# Nanobody substitutions against a Sutterella gp18 domain protein

The target is a cyanophage baseplate Pam3 plug gp18 domain-containing protein from Sutterella.

Target sequence: MIRIPLQTLPNQEFSIVLDGQNCVINLRQMGGFLYLTLTADEVKICDSHVCRTMSPIPVWNTPDFAGRLFFLDSGGKSASPQYDALGDRFTLNYATEEEWRALTA

Starting nanobody, numbered sequentially along the chain: EVQLVESGGGLVQPGGSLRLSCAASGVTSRIVLMGWFRQAPGKGREFVATHPNLFGYLRTNYADSVKGRFTISRDNAGNSVYLQMNSLRAEDTAVYYCLFFGWRDYPGSGSYDYWGQGTQVTVSS

In silico complex, binder last:
């Protein structure tokens, strides 16, 4: 699994290479929720997904994106990610589909 | 480097029991999940069971084909994982692999999955 470094910011967008795909990840804090938009190889995989601990991104397996993004709460509380603790308490992670199935089977 | 050593495989009659053990050396706090996969001859790798190493909100998981017969556990230190196999059937015949799923910080390529060499389990009718 890969841990993706984040800045402690209410809004951020960056490019990342995941399993050979050129991805753009956008994170936006709004109204007490963090939202993620994922584009992989210029295909929008999800738009404004509400981020929760162990919520898969994308929700359903798709041929357009290999694997899943998901948040972990290193504070052990399974809390919803918030911008002011990104990159420390709340980590964004990438798992292959095999790894994700092993986590959630 | 993390090294995994499996033991406890062997030949057993149908309905019998075996206990597999996997001892890890060089384990770091980067291990998220520990588990067992199996591969029968001429078939792909099949998920068997997993146990979390971190975070109390993660759960143990079992393949449907082994639920109620197999039990995964780990020691308190998290350096060993075990698979108790009861009510064994011929279809459980496979090489069983211990697997530790770790993570690494980007921009690392691929996943950090650690595999054992495998242990043969043979259930002869």
């Amino acid at each position: 699994m890969i841990r993706i470094p984040l800045q402690t910011l209410p809004n951020q967008e960056f490019s990342i290479v995941l399993d050979g795909q050129n991805c753009v990840i956008n994170l936006r804090q709004m109204g007490g929720f963090l939202y993620l938009t994922l584009t992989a190889d210029e295909v929008k995989i999800c738009d404004s997904h509400v981020c929760r601990t162990m919520s898969p991104i994308p929700v359903w397996n798709t041929p357009d994106f290999a694997g899943r993004l998901f948040f972990l709460d290193s504070g052990g509380k399974s809390a919803s990610p918030q911008y002011d603790a990104l990159g420390d308490r709340f980590t964004l992670n990438y798992a292959t589909e095999e790894e994700w199935r092993a986590l959630t089977a | 480097e993390v090294q995994l050593v499996e033991s406890g495989g062997g030949l057993v009659q149908p309905g019998g029991s075996l206990r597999l053990s996997c001892a890890a050396s060089g384990v770091t706090s980067r291990i998220v999940l520990m588990g067992w996969f199996r591969q029968a001859p001429g078939k792909g790798r099949e998920f068997v069971a997993t146990h979390p190493n971190l975070f109390g909100y993660l759960r143990t998981n079992y393949a449907d084909s082994v639920k109620g017969r197999f039990t995964i556990s780990r020691d308190n230190a998290g350096n060993s994982v075990y698979l108790q196999m009861n009510s064994l059937r011929a279809e459980d015949t496979a090489v069983y692999y211990c697997l530790f799923f770790g993570w690494r910080d980007y921009p690392g390529s691929g996943s950090y999955d650690y595999w054992g060499q495998g242990t043969q389990v043979t259930v002869s009718s």

All structures and binding outcomes here are computed predictions rather than laboratory measurements.

## Variant 1

What does Arg59Ser, in the nanobody's CDR2, do to binding?

Prediction: The variant binds about as tightly as the starting design, which remains the working design. Arginine hydrogen-bonds to the backbone of target Thr104, whereas the shorter serine makes no steady contact. That bond appears dispensable, though new CDR3 packing on target Ile2 and Asn93 may compensate.

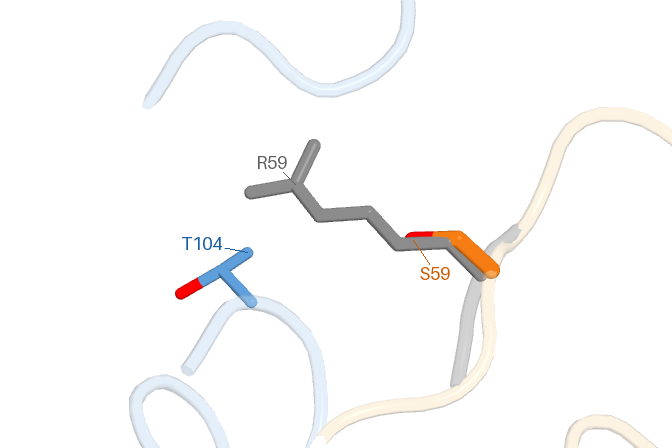
Arg59Ser near target Thr104, with the old side chain in gray, the new one in orange and target residues in blue. Only one of the repeated predictions is pictured each time, with dashes for its possible hydrogen bonds; the text goes by what most predictions agree on, which may be fewer bonds.

## Variant 2

How does the nanobody respond to Leu33Phe + Tyr106Pro + Ser111Asp, spanning CDR1 and CDR3?

Prediction: Much weaker binding is expected, with no reliable pose, and the working design stays. In that design, Leu33 packs on target Ala102 and Leu103, while Ser111 has no steady contact. Tyr106 rests on target Ile2 and Ile16 and hydrogen-bonds to the backbones of Arg3 and Val17. Proline lacks both the aromatic ring and a backbone NH, making it a plausible but unproven cause.

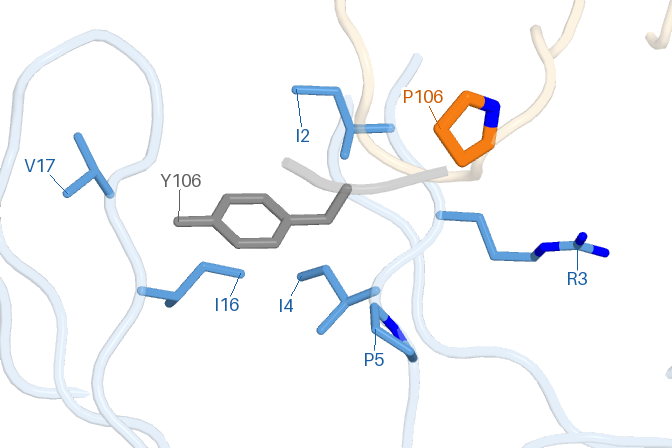
Tyr106Pro laid onto the earlier pose, beside target Ile2 to Pro5, Ile16 and Val17.

## Variant 3

What follows from Asp113Thr in CDR3?

Prediction: This variant is predicted to bind far more weakly, has no dependable pose and is set aside. Asp113 packs on target Glu99 and lies near the like charges of Glu98 and Glu99, so removing its charge might seem helpful. The contacts do not explain the loss.

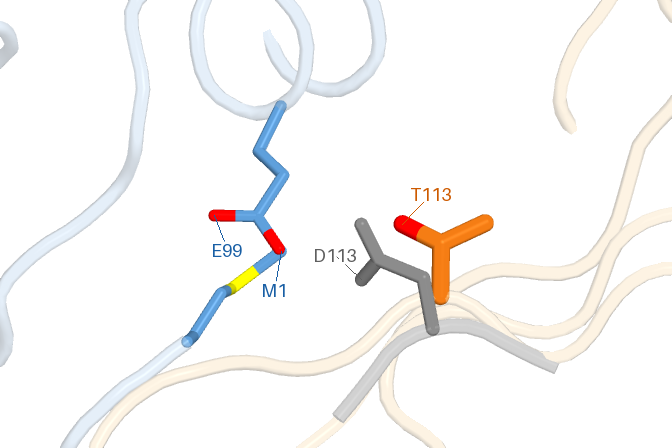
Asp113Thr laid onto the earlier pose, near target Met1 and Glu99.

## Variant 4

How does Trp103Leu in CDR3 compare with the working design?

Prediction: It is predicted to bind more tightly and becomes the working design. Tryptophan packs on target Met1 and Arg3, while leucine packs on Met1, Ile2 and Asn93. The smaller hydrophobic side chain may settle more easily against the target's N-terminal strand.

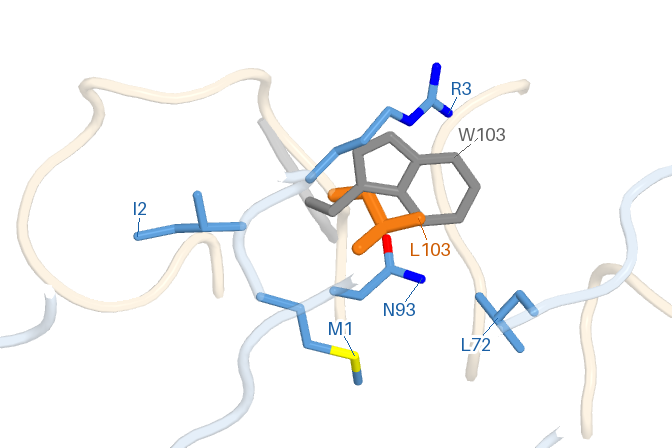
Trp103Leu among target Met1, Ile2, Arg3, Leu72 and Asn93.

## Variant 5

What happens with Leu33Phe + Tyr106Val + Tyr112Leu, in CDR1 and CDR3?

Prediction: Computed binding is much weaker, so none is kept. The pose shifts, and Phe33 touches target Leu103 but loses Ala102. Val106 keeps none of tyrosine's packing or hydrogen bonds, and Leu112 only grazes target Met1. Binder Gly102 also loses its backbone bond to Met1. CDR3's hold appears to loosen, though no single substitution can be blamed.

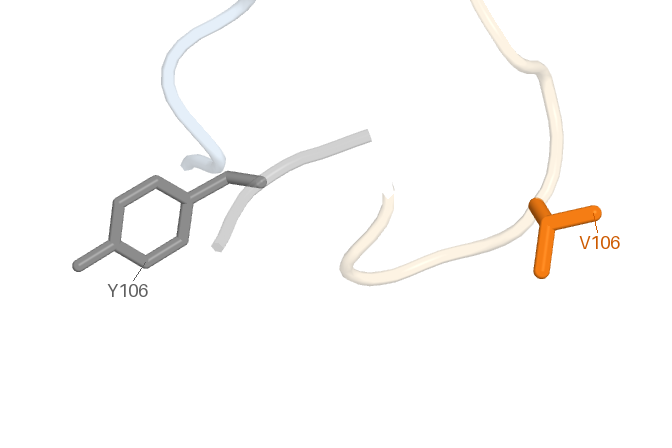
Tyr106Val with the old binder laid onto the new pose, and no target residue close enough to draw.

## Variant 6

What is the effect of Arg30Asp + Phe101Met, in CDR1 and CDR3?

Prediction: The pair gives tighter predicted binding, and both join the working design. Arg30 has no steady contact, whereas Asp30 forms a salt bridge with target Arg3. Flexible Met101 keeps phenylalanine's packing on target Met1 and Glu99 but gives up Ala102. Charge pairing is an appealing explanation, but either substitution could supply the gain.

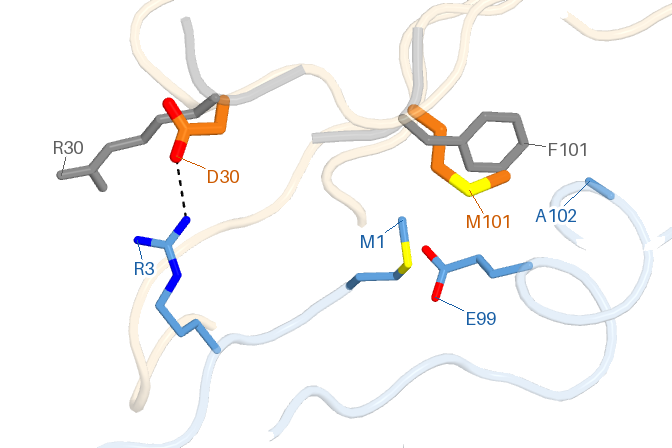
Arg30Asp + Phe101Met with target Met1, Arg3, Glu99 and Ala102.

## Variant 7

How does Leu58Phe + Leu103Asp + Asp105Trp, across CDR2 and CDR3, fare?

Prediction: It is expected to bind much more weakly, yields no credible pose and is dropped. In the working design, Leu58 packs on target Met54, binder Leu103 on target Met1, Ile2 and Arg3, and Asp105 pairs with Arg3. Putting a charge into that packing and removing the salt bridge could both be costly.

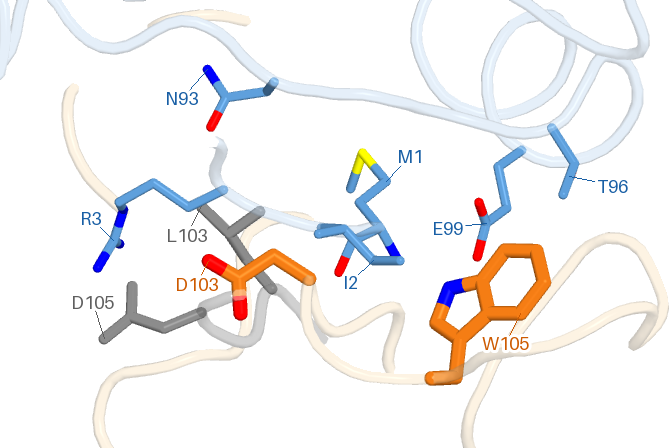
Leu103Asp + Asp105Trp laid onto the earlier pose, near target Met1 to Arg3, Asn93, Thr96 and Glu99.

## Variant 8

What does Met101Ile in CDR3 do?

Prediction: Modelled binding is essentially unchanged, and Met101 stays. Isoleucine packs on the same target residues, Met1 and Glu99, suggesting that either aliphatic shape serves. Binder Asp30 loses its salt bridge while Thr50 and Asn61 regain contacts with the target's C-terminal helix, perhaps an even trade.

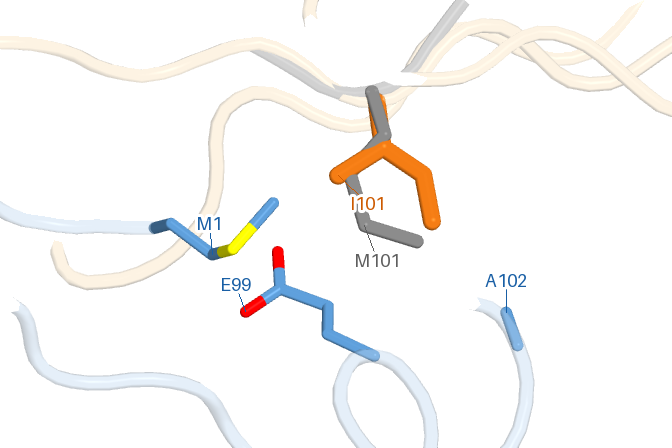
Met101Ile beside target Met1, Glu99 and Ala102.

## Variant 9

What comes of Tyr57Gln + Leu103Tyr + Gly108Met, in CDR2 and CDR3?

Prediction: The variant is predicted to bind about as tightly and is not adopted. Gln57 preserves most of tyrosine's packing and its hydrogen bond to the backbone of target Asp73. Tyr103 packs on target Met1, Arg3 and Asn93 and hydrogen-bonds to Asn93. Met108 makes no steady contact, and binder Asp30 loses its salt bridge. Gains and losses may cancel.

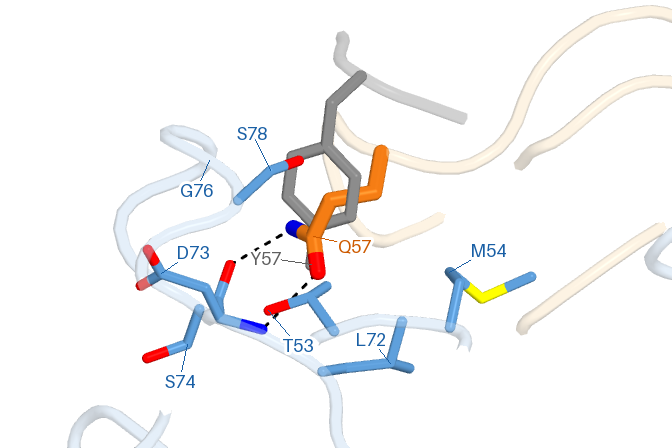
Tyr57Gln with target Thr53, Met54, Leu72 to Ser74, Gly76 and Ser78.

## Variant 10

How does Val32Ile + Gly102Leu + Tyr112Ser, in CDR1 and CDR3, affect binding?

Prediction: Binding is modelled as tighter, and all three are carried forward. The larger Ile32 keeps valine's contact with target Met1 and also reaches target Leu103. Leu102 retains glycine's backbone bond to Met1. Where Tyr112 only brushes the target, the small Ser112 hydrogen-bonds to Glu99 and the Met1 backbone. Together they seem to enclose the target's N-terminus better, though their shares are unknown.

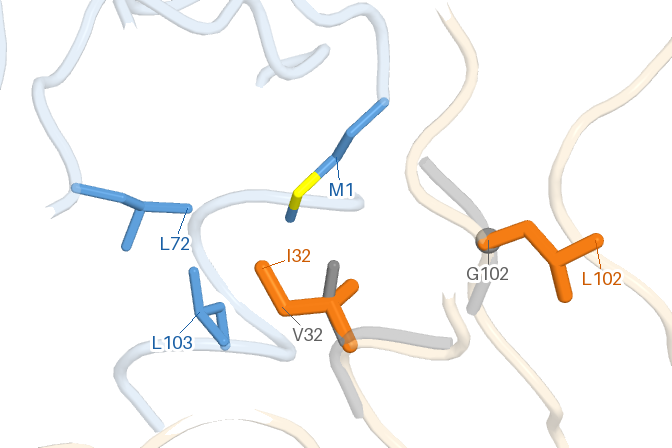
Val32Ile + Gly102Leu near target Met1, Leu72 and Leu103.

## Variant 11

What results from Tyr57Ser + Arg59Asn + Asp113Asn, in CDR2 and CDR3?

Prediction: Far weaker binding is predicted, leaving the working design in place. Tyr57 lies against target Thr53, Met54, Leu72, Asp73, Gly76 and Ser78; serine hardly reaches this patch and loses the Asp73 bond. Position 59 has no steady contact before or after. Asn113 gains a hydrogen bond to target Glu99 as binder Ser112 loses one. The vacated patch probably contributes, although the earlier loss of Asp113 was also costly.

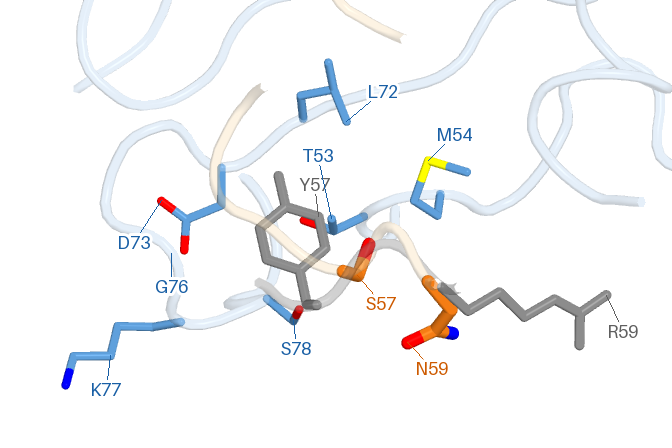
Tyr57Ser + Arg59Asn with target Thr53, Met54, Leu72, Asp73 and Gly76 to Ser78.

## Variant 12

How does the CDR2 pair Tyr57His + Arg59Thr perform?

Prediction: It is computed to bind more weakly and is not kept. His57 still touches target Thr53, Asp73 and Gly76 but loses Met54, Leu72, Ser78 and the hydrogen bond. Neither residue at position 59 makes steady contact, so histidine's shorter reach is the likelier cause.

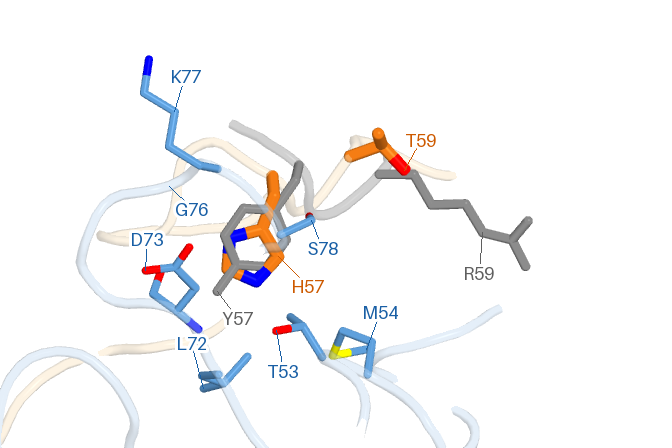
Tyr57His + Arg59Thr with target Thr53, Met54, Leu72, Asp73 and Gly76 to Ser78.

## Variant 13

What happens with Phe55Thr + Tyr57Glu + Arg104Gln, in CDR2 and CDR3?

Prediction: Expected binding is weaker, and the working design stands. Thr55 loses phenylalanine's packing on target Leu72 and Ser74. Glu57 keeps the bond to target Asp73 and adds one to Thr53, but gives up Gly76 and Ser78. Gln104 preserves the backbone bonds to target Met1 and Arg3. Lost aromatic surface, or a negative charge near Asp73, may account for the decline.

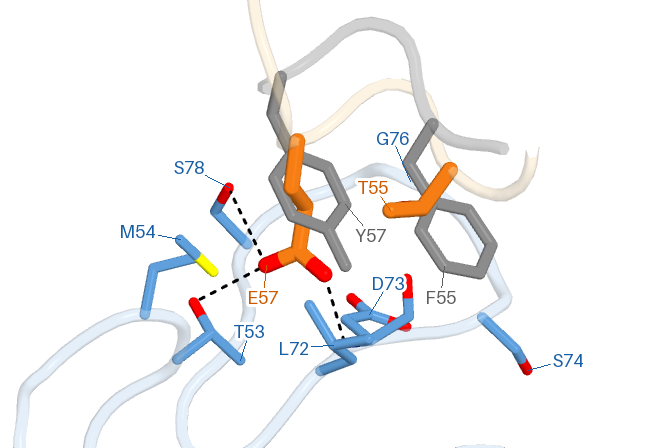
Phe55Thr + Tyr57Glu with target Thr53, Met54, Leu72 to Ser74, Gly76 and Ser78.

## Variant 14

What does Tyr57Phe + Leu103Ala, in CDR2 and CDR3, do?

Prediction: The variant is predicted to bind far more weakly, cannot be placed with confidence and is discarded. Phenylalanine lacks the hydroxyl that can bond to target Asp73. Alanine is probably too small to reproduce leucine's packing on target Met1, Ile2, Arg3 and Asn93. Either loss could matter.

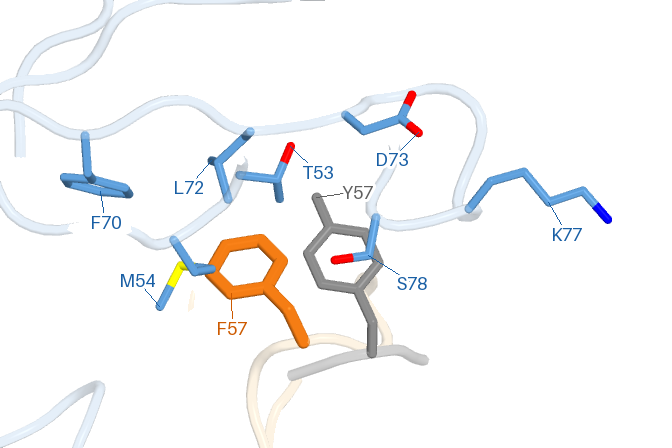
Tyr57Phe laid onto the earlier pose, among target Thr53, Met54, Phe70, Leu72, Asp73, Lys77 and Ser78.

## Variant 15

What is the effect of Leu33Glu in CDR1?

Prediction: Modelled binding is much weaker, with no trustworthy pose, so Leu33 stays. Leucine sits against Ala102 and Leu103 of the target's C-terminal helix. These nonpolar side chains offer no partner for a carboxylate, which likely makes glutamate costly to bury.

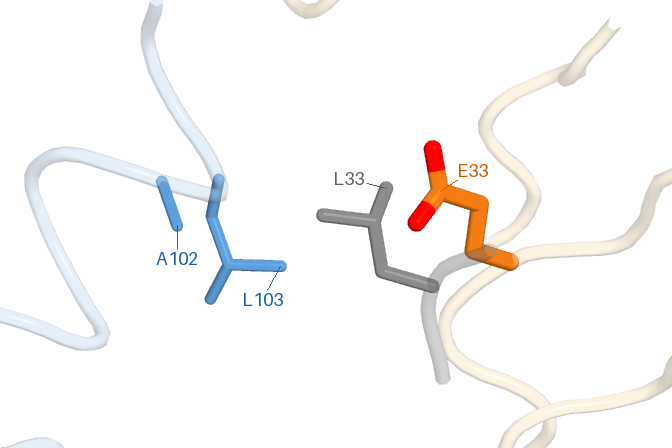
Leu33Glu beside target Ala102 and Leu103.

## Variant 16

How does Thr50Glu + Tyr57Trp + Ser112Arg, in CDR2 and CDR3, compare?

Prediction: It is expected to bind much more weakly, with an uncertain pose, and is not retained. All three side chains grow: Thr50 lies just against target Ala102, Tyr57 already fills its patch, and Ser112 bonds to target Met1 and Glu99. Crowding is plausible but cannot be assigned to one position.

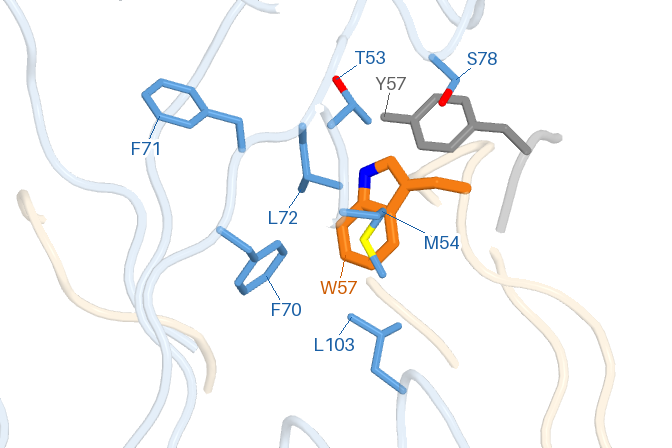
Tyr57Trp laid onto the earlier pose, among target Thr53, Met54, Phe70 to Leu72, Ser78 and Leu103.

## Variant 17

What follows from Phe55Leu + Tyr57Phe in CDR2?

Prediction: Binding is computed to be far weaker, and neither is kept. Leu55 holds target Leu72 but trades Ser74 for Leu103. Phe57 retains only target Met54 and loses the Asp73 bond, while CDR3 loses some contacts with target Met1 and Glu99. Both variants containing Phe57 fare poorly, suggesting that tyrosine's hydroxyl helps seat the loop, though neither isolates it.

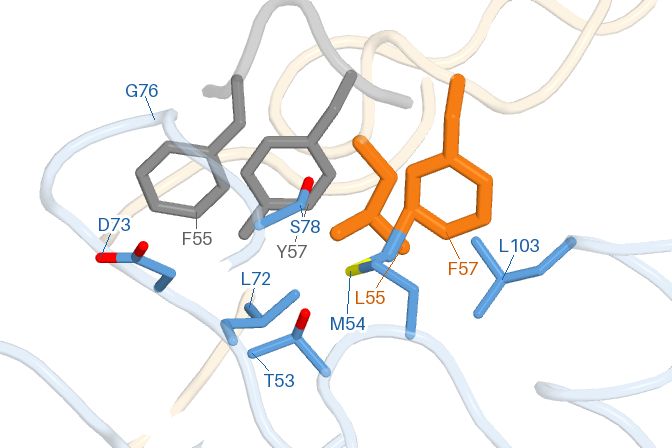
Phe55Leu + Tyr57Phe with target Thr53, Met54, Leu72, Asp73, Gly76, Ser78 and Leu103.

## Variant 18

How does Leu33Pro + Phe55Tyr, in CDR1 and CDR2, fare?

Prediction: The pair is predicted to bind much more weakly, so the working design is unchanged. Tyr55 keeps phenylalanine's contacts with target Leu72 and Ser74. Pro33 loses leucine's hold on target Ala102 and Leu103, and binder Ile32 and Phe47 also lose contacts at the target's C-terminal end. Proline is therefore the likelier cause.

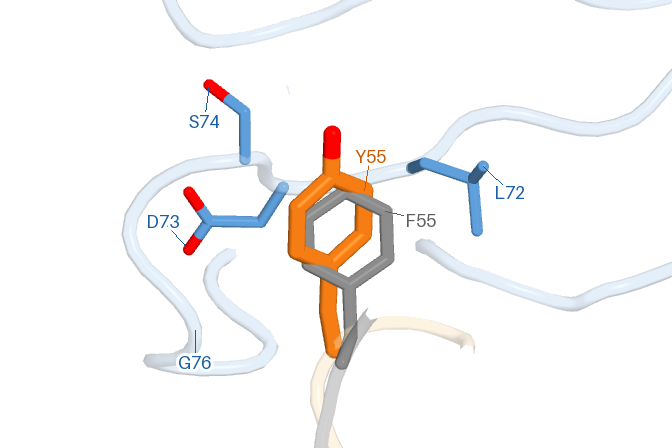
Phe55Tyr beside target Leu72, Asp73, Ser74 and Gly76.

## The final design and what the target favors

The best design is variant 10, carrying Arg30Asp + Val32Ile + Phe101Met + Gly102Leu + Trp103Leu + Tyr112Ser. It is predicted to bind much more tightly than the starting nanobody, with a confidently modelled interface.

Final sequence: EVQLVESGGGLVQPGGSLRLSCAASGVTSDIILMGWFRQAPGKGREFVATHPNLFGYLRTNYADSVKGRFTISRDNAGNSVYLQMNSLRAEDTAVYYCLFMLLRDYPGSGSSDYWGQGTQVTVSS

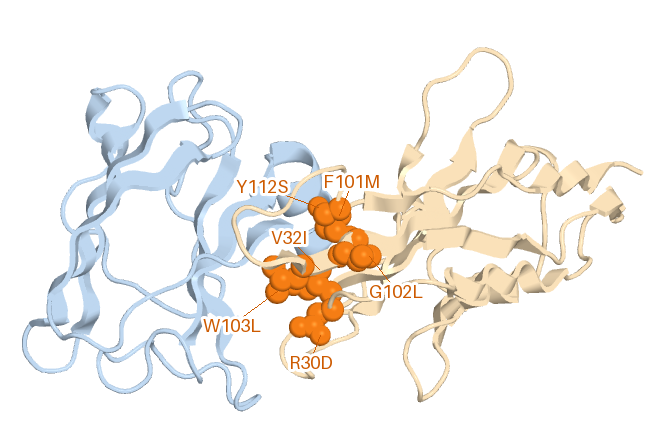
The whole final complex, with the target in pale blue, the binder in pale orange and the side chains that differ from the start as orange spheres.

At the target's N-terminal strand, the predictions favor CDR3 backbone bonds from binder positions 102, 104 and 106 to Met1 and Arg3. Aliphatic side chains at binder positions 32, 101 and 103 surround Met1, and Tyr106 covers target Ile2, Pro5 and Ile16. Binder Asp30 and Asp105 complement target Arg3, while a small hydrogen-bonding residue at 112 suits Met1 and Glu99.

At the target's C-terminal helix, they favor leucine at binder position 33 against Ala102 and Leu103. On the patch around target Met54, Leu72 and Asp73, they favor Phe55 and a long, uncharged hydrogen-bonding side chain at 57: tyrosine, or possibly glutamine. Position 59 appears less demanding.

The predictions argue against a negative charge at binder position 33 and against replacing Asp113, despite its acidic neighbors on the target. With less certainty, because these substitutions come in combinations, they also disfavor proline or phenylalanine at 33, very small or acidic residues at 103, and giving up Tyr106 or the reach and hydrogen bond of position 57.